# Nanobody design against a Nitrospirota DUF4258 protein

The target is a DUF4258 domain-containing protein from Nitrospirota.

Target sequence: MEIDAIRTSISKGNFFVTDHALTEGFKDGISVADILHVIQTRKIIDQYPDRKWYLIYGHSADTTPVHVVVDFSAGRSVDIVTTYVPQQDQWIKSQIRKKESARQQGLS

Starting nanobody, numbered sequentially along the chain: EVQLVESGGGVVQPGGSLRLSCVASRITSILRMMAWYRQTPGNQRDWLATIFSGGYAYYADSVKGRFTVSRDNAKNTVYLQMNSLRPEDTALYYCRDELRDYWGQGTLVTVSS

Folding the sequences together gives this model.
Amino acid sequence: MEIDAIRTSISKGNFFVTDHALTEGFKDGISVADILHVIQTRKIIDQYPDRKWYLIYGHSADTTPVHVVVDFSAGRSVDIVTTYVPQQDQWIKSQIRKKESARQQGLS
Amino acid sequence: EVQLVESGGGVVQPGGSLRLSCVASRITSILRMMAWYRQTPGNQRDWLATIFSGGYAYYADSVKGRFTVSRDNAKNTVYLQMNSLRPEDTALYYCRDELRDYWGQGTLVTVSS
């Protein structure tokens, strides 16, 4: 649901890449084209519903895993808040937090 | 595993100020996305502010203009400057690593006359 509305806003040109997201993307080799491709082709893996932020997982040019955080609080436009290559010490398959995986296994 | 310890809570009169600190330890990689939340008894934790590694910050409407989040990366510390405090700001304040999903144990702020 939210991903479809986010993609619609992107397709209409109703998005903004923040200076912070550009800087973090540059550090990790992630272009604006990579960010948009991830949003258009991949899935939401987490959200922060109190502020309508969404964490989207995909790959740059189909090889490097990428996380994109978007702010959809305006409902008609998308702000690209940050992007980065997910660290393997925090994530399983770049999608599941290691803390959440351990908690699920141990029911903790 | 990262550990987060909040401090700086206390009792303050309405209109007063406090500065909270969140010191991170056992860090294996950069703290990209850190946040402050607060909780009153019987309620869920409310998001207040998020700060990214480069210093860019976002705020909940309820605290915009009164609260400022900042960070000192050399000390692995995140701060919450709280000004113009009101009785409804009374809560247990938590620091969170939003990507690793680790929380501190909280520091209590009481605003009362």

All structures and binding effects below are model predictions, and experiments might show something different.

## Trial 1: threonine 28 to glutamine, arginine 96 to lysine

The binder's Thr28, in CDR1, hydrogen-bonds to target Asp89, while its Arg96, in CDR3, sits near the like-charged target Arg51. Together the mutations are predicted to impair binding. Neither new residue keeps a stable contact, and binder Glu98 loses its backbone hydrogen bond to target Tyr48. The lost bonds may outweigh any relief from repulsion. The starting design remains the incumbent, the best design so far.

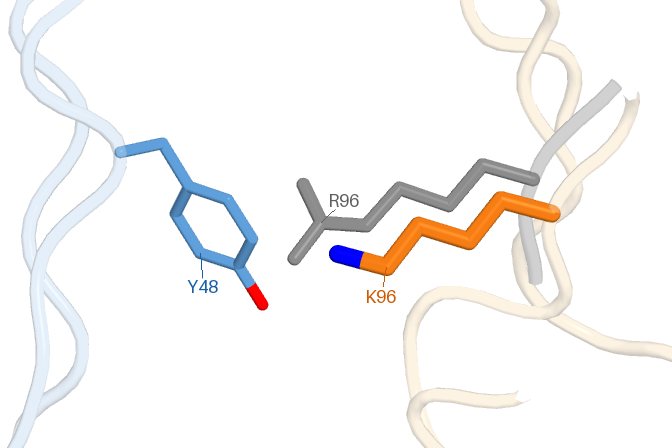
Arginine 96 to lysine beside target Tyr48, with the old side chain in gray, the new one in orange and target residues in blue. Here and below, any dashes link polar atoms that lie close in one sampled model; the text follows the consensus of the predictions, so the two can differ.

## Trial 2: serine 29 to isoleucine, glycine 54 to aspartate

Ser29 in CDR1 hydrogen-bonds to target Asp89 and Gln90, and Gly54 in CDR2 only grazes target His20. The calculation disfavors the pair, and it is dropped. The binder shifts, and Ile29, lacking a hydroxyl, finds no lasting partner. Asp54 hydrogen-bonds to His20 but brings negative charge close to target Glu24. Either the lost bonds or this repulsion could be responsible.

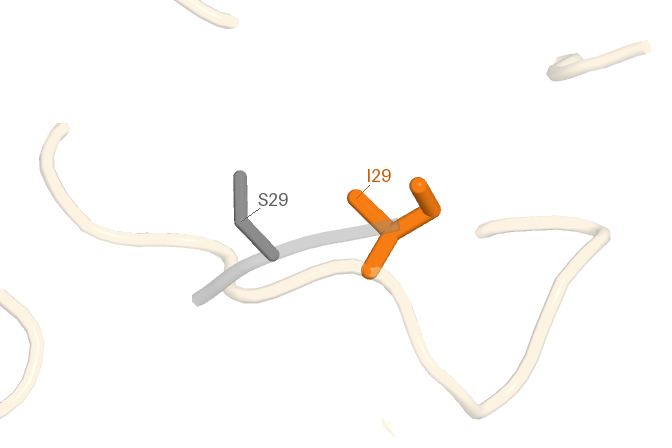
Serine 29 to isoleucine, with the old binder overlaid on the new pose and no target residue near enough to draw.

## Trial 3: arginine 96 to lysine, leucine 99 to valine

Binder Arg96 lies near target Arg51. Leu99, also in CDR3, rests against target Tyr84 and makes a backbone hydrogen bond to target Arg97. The double mutant is expected to be a weaker binder and is set aside. Val99 keeps the backbone bond but appears too short to reach Tyr84. As in trial 1, Lys96 has no stable contact and binder Glu98 loses its bond to target Tyr48, so the cost may be shared.

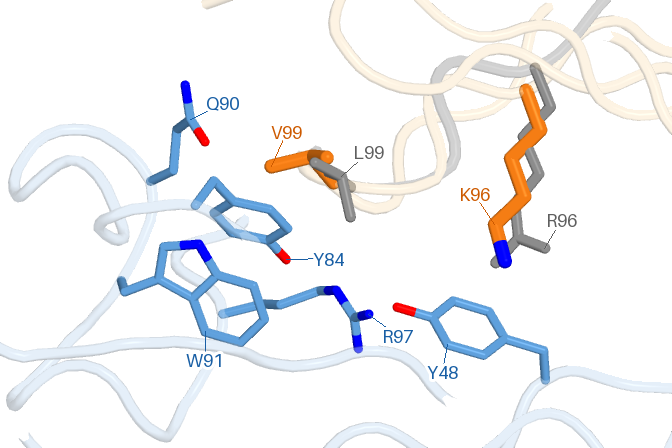
Leucine 99 to valine and arginine 96 to lysine, with target Tyr48, Tyr84, Gln90, Trp91 and Arg97.

## Trial 4: aspartate 101 to phenylalanine

Asp101 in CDR3 is close to another acid, target Glu100. Its replacement comes out behind in the prediction, leaving the incumbent unchanged. Phe101 lies against target Tyr48 and Arg97, but the binder moves: its Ser29 loses the bond to target Gln90, and its Arg32 leaves target Tyr84. Accommodating the ring seems to cost more in CDR1 than it gains locally.

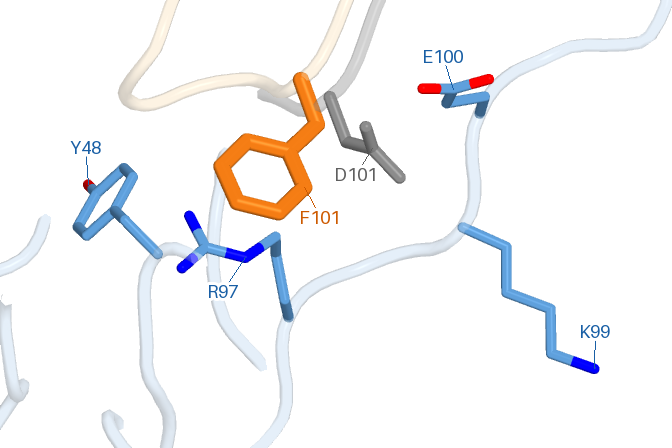
Aspartate 101 to phenylalanine, with target Tyr48, Arg97, Lys99 and Glu100.

## Trial 5: glycine 54 to serine, tyrosine 58 to arginine

In CDR2, Gly54 skims target His20, and Tyr58 leans on target Trp53 and Val81. The pair is predicted to improve binding and becomes the incumbent. Ser54 hydrogen-bonds to His20 without bringing the charge that aspartate does. Arg58 stays against Trp53 and forms salt bridges with target Asp71 and Asp79, which probably helps, although this trial cannot separate the mutations. Binder Thr50 gives up a hydrogen bond to target Arg51.

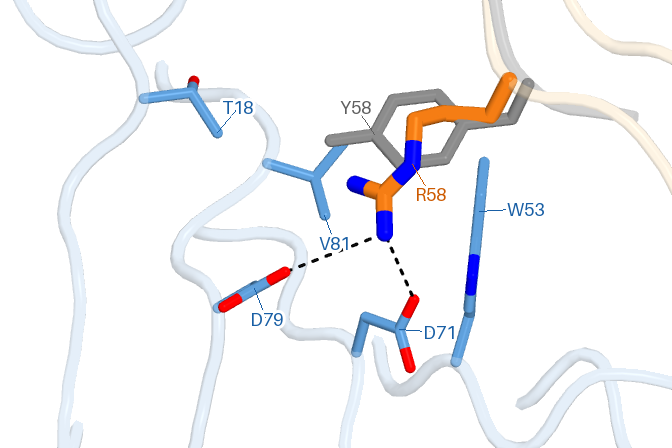
Tyrosine 58 to arginine, with target Thr18, Trp53, Asp71, Asp79 and Val81.

## Trial 6: arginine 58 to asparagine

The binder's Arg58 touches target Trp53 and pairs with target Asp71 and Asp79. With asparagine, the design is expected to be a much weaker binder, so arginine stays. Asn58 still meets Trp53 but forms no salt bridges, and the return of binder Thr50's bond to target Arg51 does not compensate. This single mutation suggests that a long, positive side chain matters here.

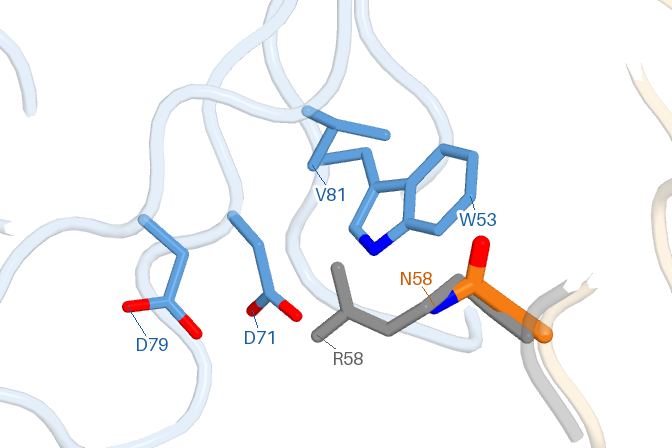
Arginine 58 to asparagine, with target Trp53, Asp71, Asp79 and Val81.

## Trial 7: arginine 32 to serine, serine 53 to tryptophan

Arg32 in CDR1 forms salt bridges with Glu24 and Asp28 on a target helix and contacts target Tyr84. Ser53 in CDR2 brushes target His20 and Glu24. The calculation strongly disfavors these mutations, and neither is kept. Both new side chains lack stable contacts with the target. Losing the salt bridges is a likely cause, though the bulky tryptophan may contribute.

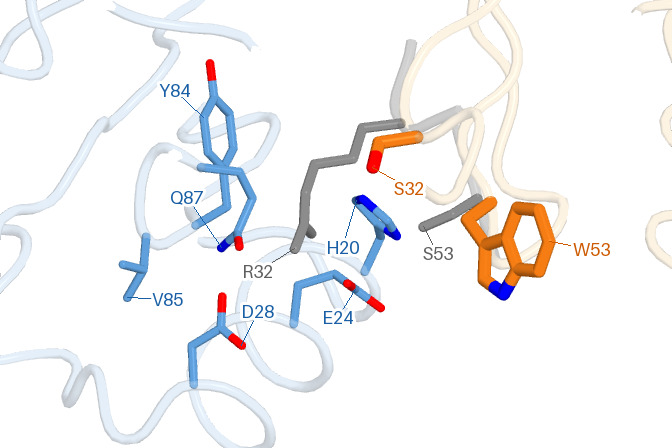
Arginine 32 to serine and serine 53 to tryptophan, with target His20, Glu24, Asp28, Tyr84, Val85 and Gln87.

## Trial 8: threonine 50 to isoleucine

Thr50 in CDR2 sits against target Trp53. The mutation is predicted to impair binding greatly and is discarded. Ile50 keeps that contact, but binder Met33 loses target Tyr48 and Trp53, and binder Tyr56 loses target Thr18. The larger side chain may crowd its neighbors out of place.

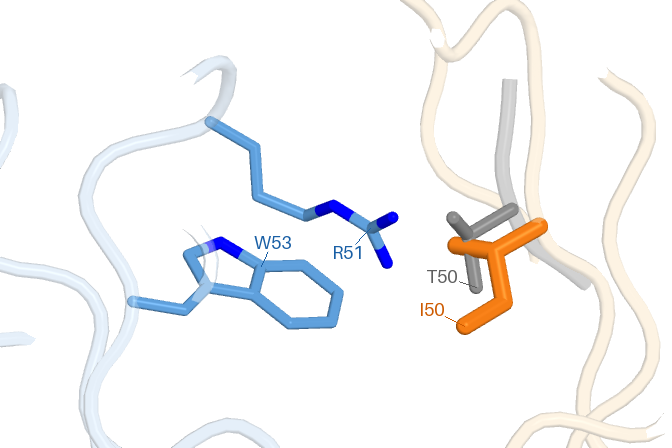
Threonine 50 to isoleucine, with target Arg51 and Trp53.

## Trial 9: arginine 100 to glutamine

Arg100 in CDR3 lies along target Gln90. Glutamine comes out ahead in the prediction and joins the incumbent. It keeps the same contact, while binder Met33 gains target Val69 and binder Ser29 loses its bond to target Asp89. These changes do not clearly explain the gain. A neutral side chain may be better suited to a region that includes target Arg97.

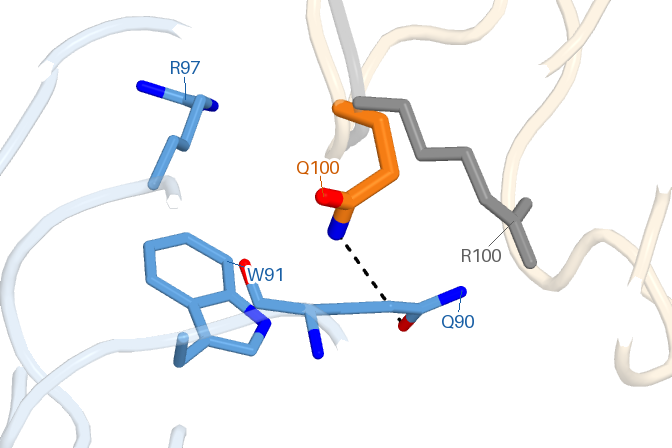
Arginine 100 to glutamine, with target Gln90, Trp91 and Arg97.

## Trial 10: methionine 33 to phenylalanine, leucine 99 to phenylalanine

Met33 in CDR1 nestles among target Tyr48, Trp53 and Val69. Binder Leu99 contacts target Tyr84 and bonds through its backbone to target Arg97. The design falls far behind in the prediction and is not retained. Phe99 adds target Gln90 and Trp91, but Phe33 loses methionine's partners and only grazes Tyr84. Binder Arg32 also loses its salt bridge to target Asp28. A rigid ring may not fit where flexible methionine does, though neither mutation is tested alone.

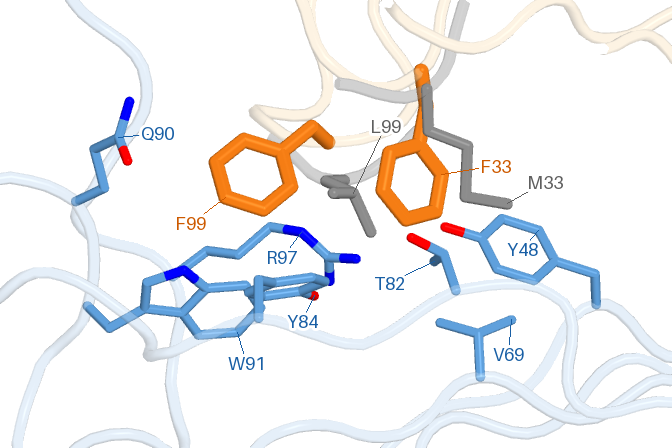
Leucine 99 to phenylalanine and methionine 33 to phenylalanine, with target Tyr48, Val69, Thr82, Tyr84, Gln90, Trp91 and Arg97.

## Trial 11: tyrosine 56 to phenylalanine, glutamate 98 to aspartate

Tyr56 in CDR2 touches target Thr18 and His20. Glu98 in CDR3 forms a salt bridge with target Arg51, lies against target Tyr48 and makes a backbone hydrogen bond to it. The calculation favors the pair, making this the new incumbent. Phe56 adds target Val81, and the shorter Asp98 keeps both polar interactions. Binder Leu99 and Gln100 now reach target Trp91, although binder Arg32 loses target Asp28 and binder Met33 loses target Val69. Better nonpolar packing may explain the gain, but neither mutation can be credited alone.

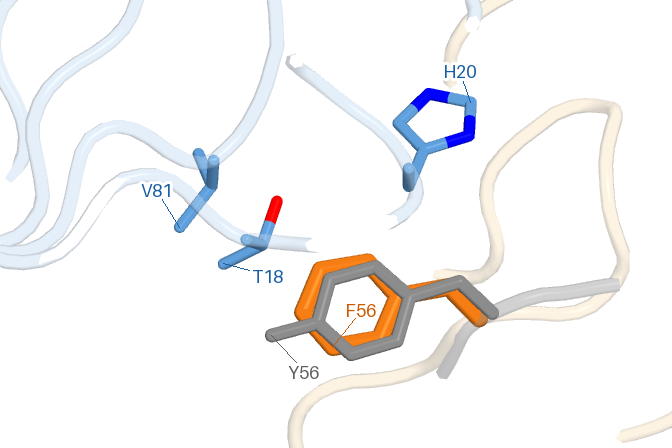
Tyrosine 56 to phenylalanine, with target Thr18, His20 and Val81.

## Trial 12: phenylalanine 52 to serine

Phe52 in CDR2 is surrounded by target His20, Trp53, Val81 and Thr82. The serine variant is expected to be a far weaker binder, and the incumbent stands. Ser52 hydrogen-bonds to His20 but loses the other partners. A small polar group probably leaves this largely nonpolar site unfilled.

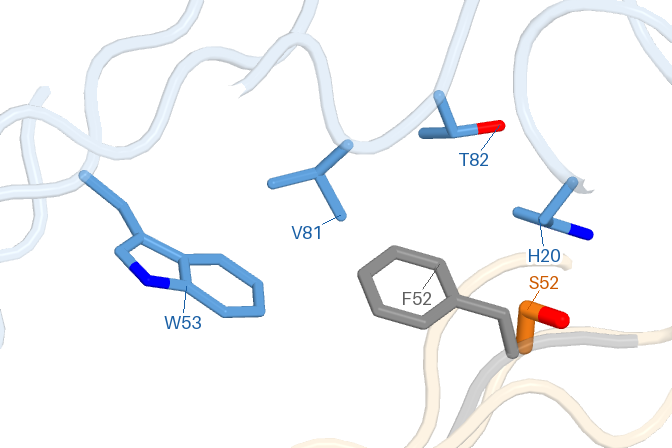
Phenylalanine 52 to serine, with target His20, Trp53, Val81 and Thr82.

## Trial 13: arginine 58 to tyrosine, tyrosine 102 to glutamine

Binder Arg58 contacts target Trp53 and pairs with target Asp71 and Asp79, while Tyr102 in CDR3 lies against target Lys99. The mutations are predicted to impair binding severely and are not carried forward. The restored Tyr58 touches target Trp53 and Val81 but has no salt bridges, and Gln102 scarcely reaches Lys99. The result agrees with trial 6 on the value of arginine, though position 102 may add to the loss.

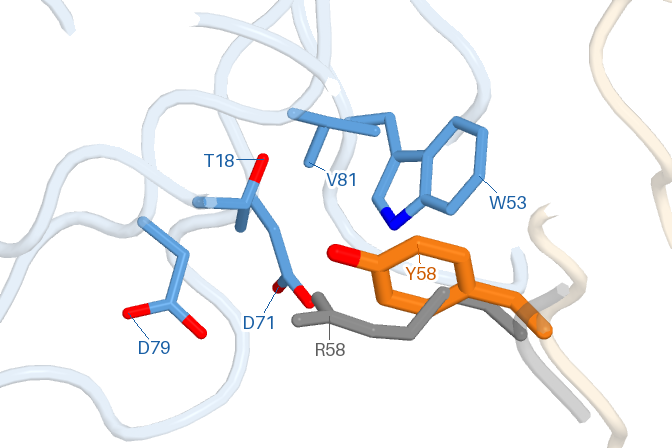
Arginine 58 to tyrosine, with target Thr18, Trp53, Asp71, Asp79 and Val81.

## Trial 14: threonine 28 to valine, phenylalanine 56 to methionine

In the incumbent, binder Thr28 only brushes target Asp89, and binder Phe56 contacts target Thr18, His20 and Val81. Predicted binding is essentially unchanged, so the incumbent is kept. Val28 remains peripheral, and Met56 covers the same residues as phenylalanine. Unless opposing effects cancel, position 56 seems to need nonpolar bulk more than an aromatic ring.

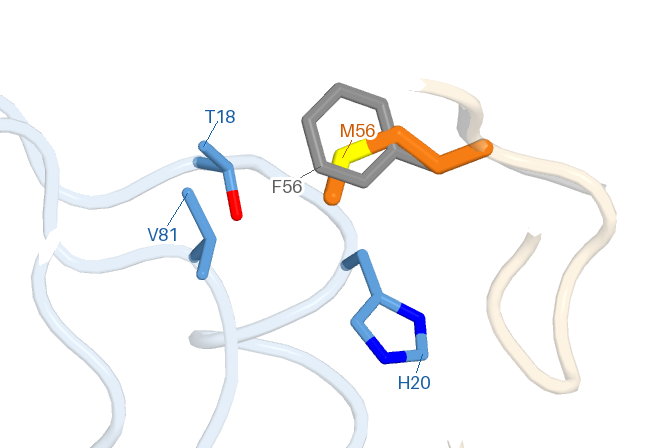
Phenylalanine 56 to methionine, with target Thr18, His20 and Val81.

## Trial 15: aspartate 98 to tyrosine

The binder's Asp98 has a salt bridge to target Arg51 and a backbone hydrogen bond to target Tyr48. Tyrosine is strongly disfavored by the calculation, so aspartate remains. Tyr98 meets target Tyr48 and Trp53 and makes a backbone bond to target Arg97, but both original polar interactions disappear. Binder Tyr37, in the framework, also loses its hydrogen bond to Arg51. Aromatic contact apparently cannot replace the acid beside this arginine.

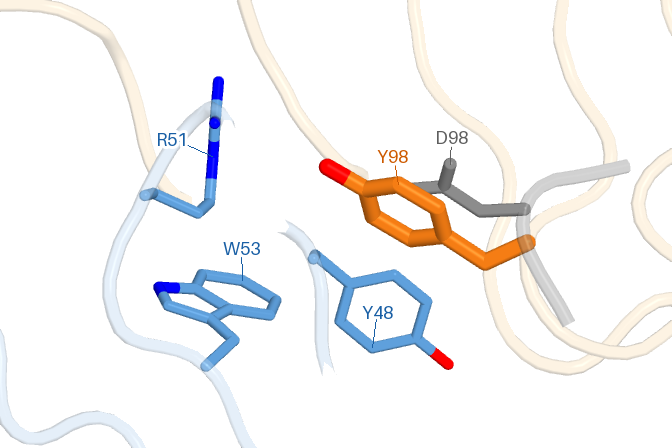
Aspartate 98 to tyrosine, with target Tyr48, Arg51 and Trp53.

## Trial 16: phenylalanine 52 to glutamine

Binder Phe52 occupies the site formed by target His20, Trp53, Val81 and Thr82. Glutamine comes out far behind in the prediction and is dropped. Like serine, it hydrogen-bonds to His20 and loses the rest, and binder Phe56 now parts from target Thr18 and Val81. Extra length does not rescue a polar residue, which suggests that the ring's broad nonpolar surface is what counts.

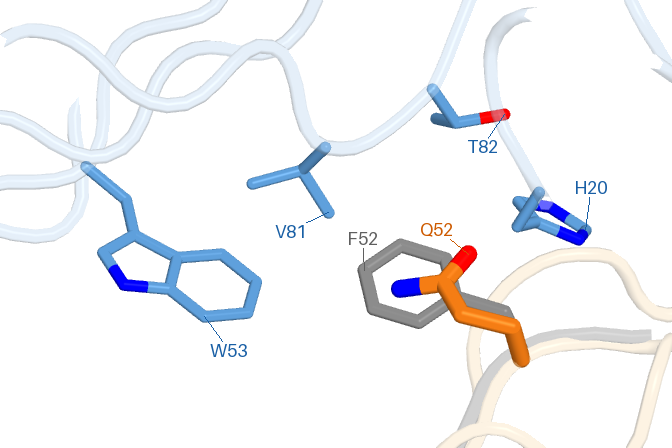
Phenylalanine 52 to glutamine, with target His20, Trp53, Val81 and Thr82.

## Trial 17: leucine 99 to histidine

Binder Leu99 rests against target Tyr84 and Trp91, with a backbone hydrogen bond to target Arg97. Histidine is expected to give a weaker binder, and leucine is retained. His99 keeps these contacts and adds a hydrogen bond to Tyr84, while binder Gln100 loses Trp91. The contacts explain little here, though burying a polar ring may cost more than the new bond returns.

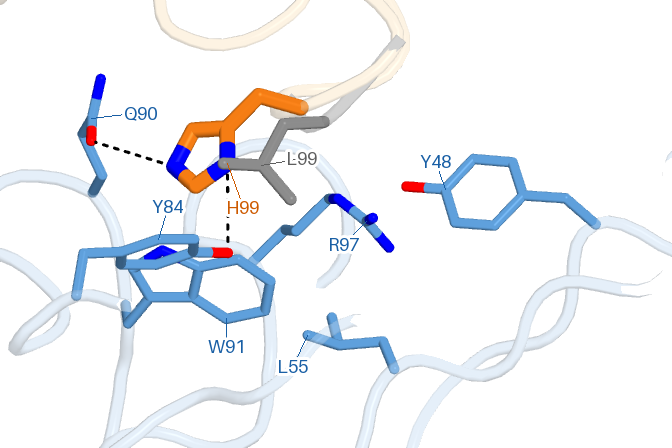
Leucine 99 to histidine, with target Tyr48, Leu55, Tyr84, Gln90, Trp91 and Arg97.

## The final design

The best design overall comes from trial 11. It carries glycine 54 to serine, tyrosine 56 to phenylalanine, tyrosine 58 to arginine, glutamate 98 to aspartate and arginine 100 to glutamine. It is expected to be a much stronger binder than the starting nanobody, and its interface is predicted with confidence.

Final sequence: EVQLVESGGGVVQPGGSLRLSCVASRITSILRMMAWYRQTPGNQRDWLATIFSSGFARYADSVKGRFTVSRDNAKNTVYLQMNSLRPEDTALYYCRDDLQDYWGQGTLVTVSS

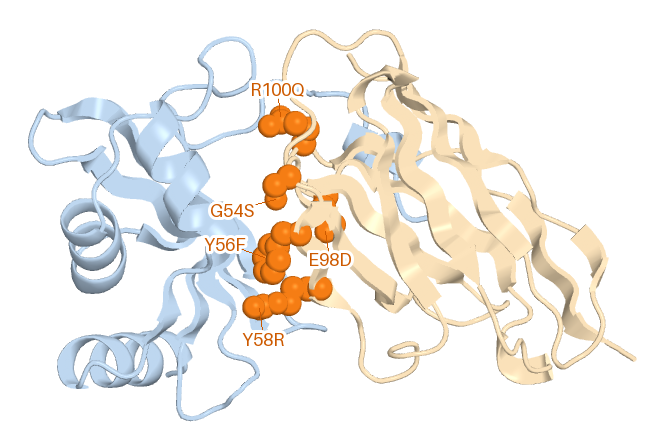
The whole final complex, with the target in pale blue, the binder in pale orange and side chains that differ from the start as orange spheres.

## What this target wants from a binder

The predictions favor nonpolar contact around target Trp53 and Val81, flanked by complementary charges. On the binder, that means phenylalanine at 52, threonine rather than isoleucine at 50, and phenylalanine or perhaps methionine at 56. Position 58 calls for arginine to reach target Asp71 and Asp79, and position 98 for an acid to meet target Arg51. In CDR3, leucine at 99 and neutral glutamine at 100 suit the target's Tyr84, Gln90 and Trp91.

Evidence from paired mutations is less direct. It supports binder Arg32 opposite target Glu24, flexible Met33 against target Trp53, Ser29 bonding to target Gln87 and Gln90, and Ser54 beside target His20.

The predictions disfavor trading the binder's salt bridges for aromatic contact, adding bulk at 50 or 101, and replacing the nonpolar side chains at 52 or 99 with polar ones, even when a new hydrogen bond forms.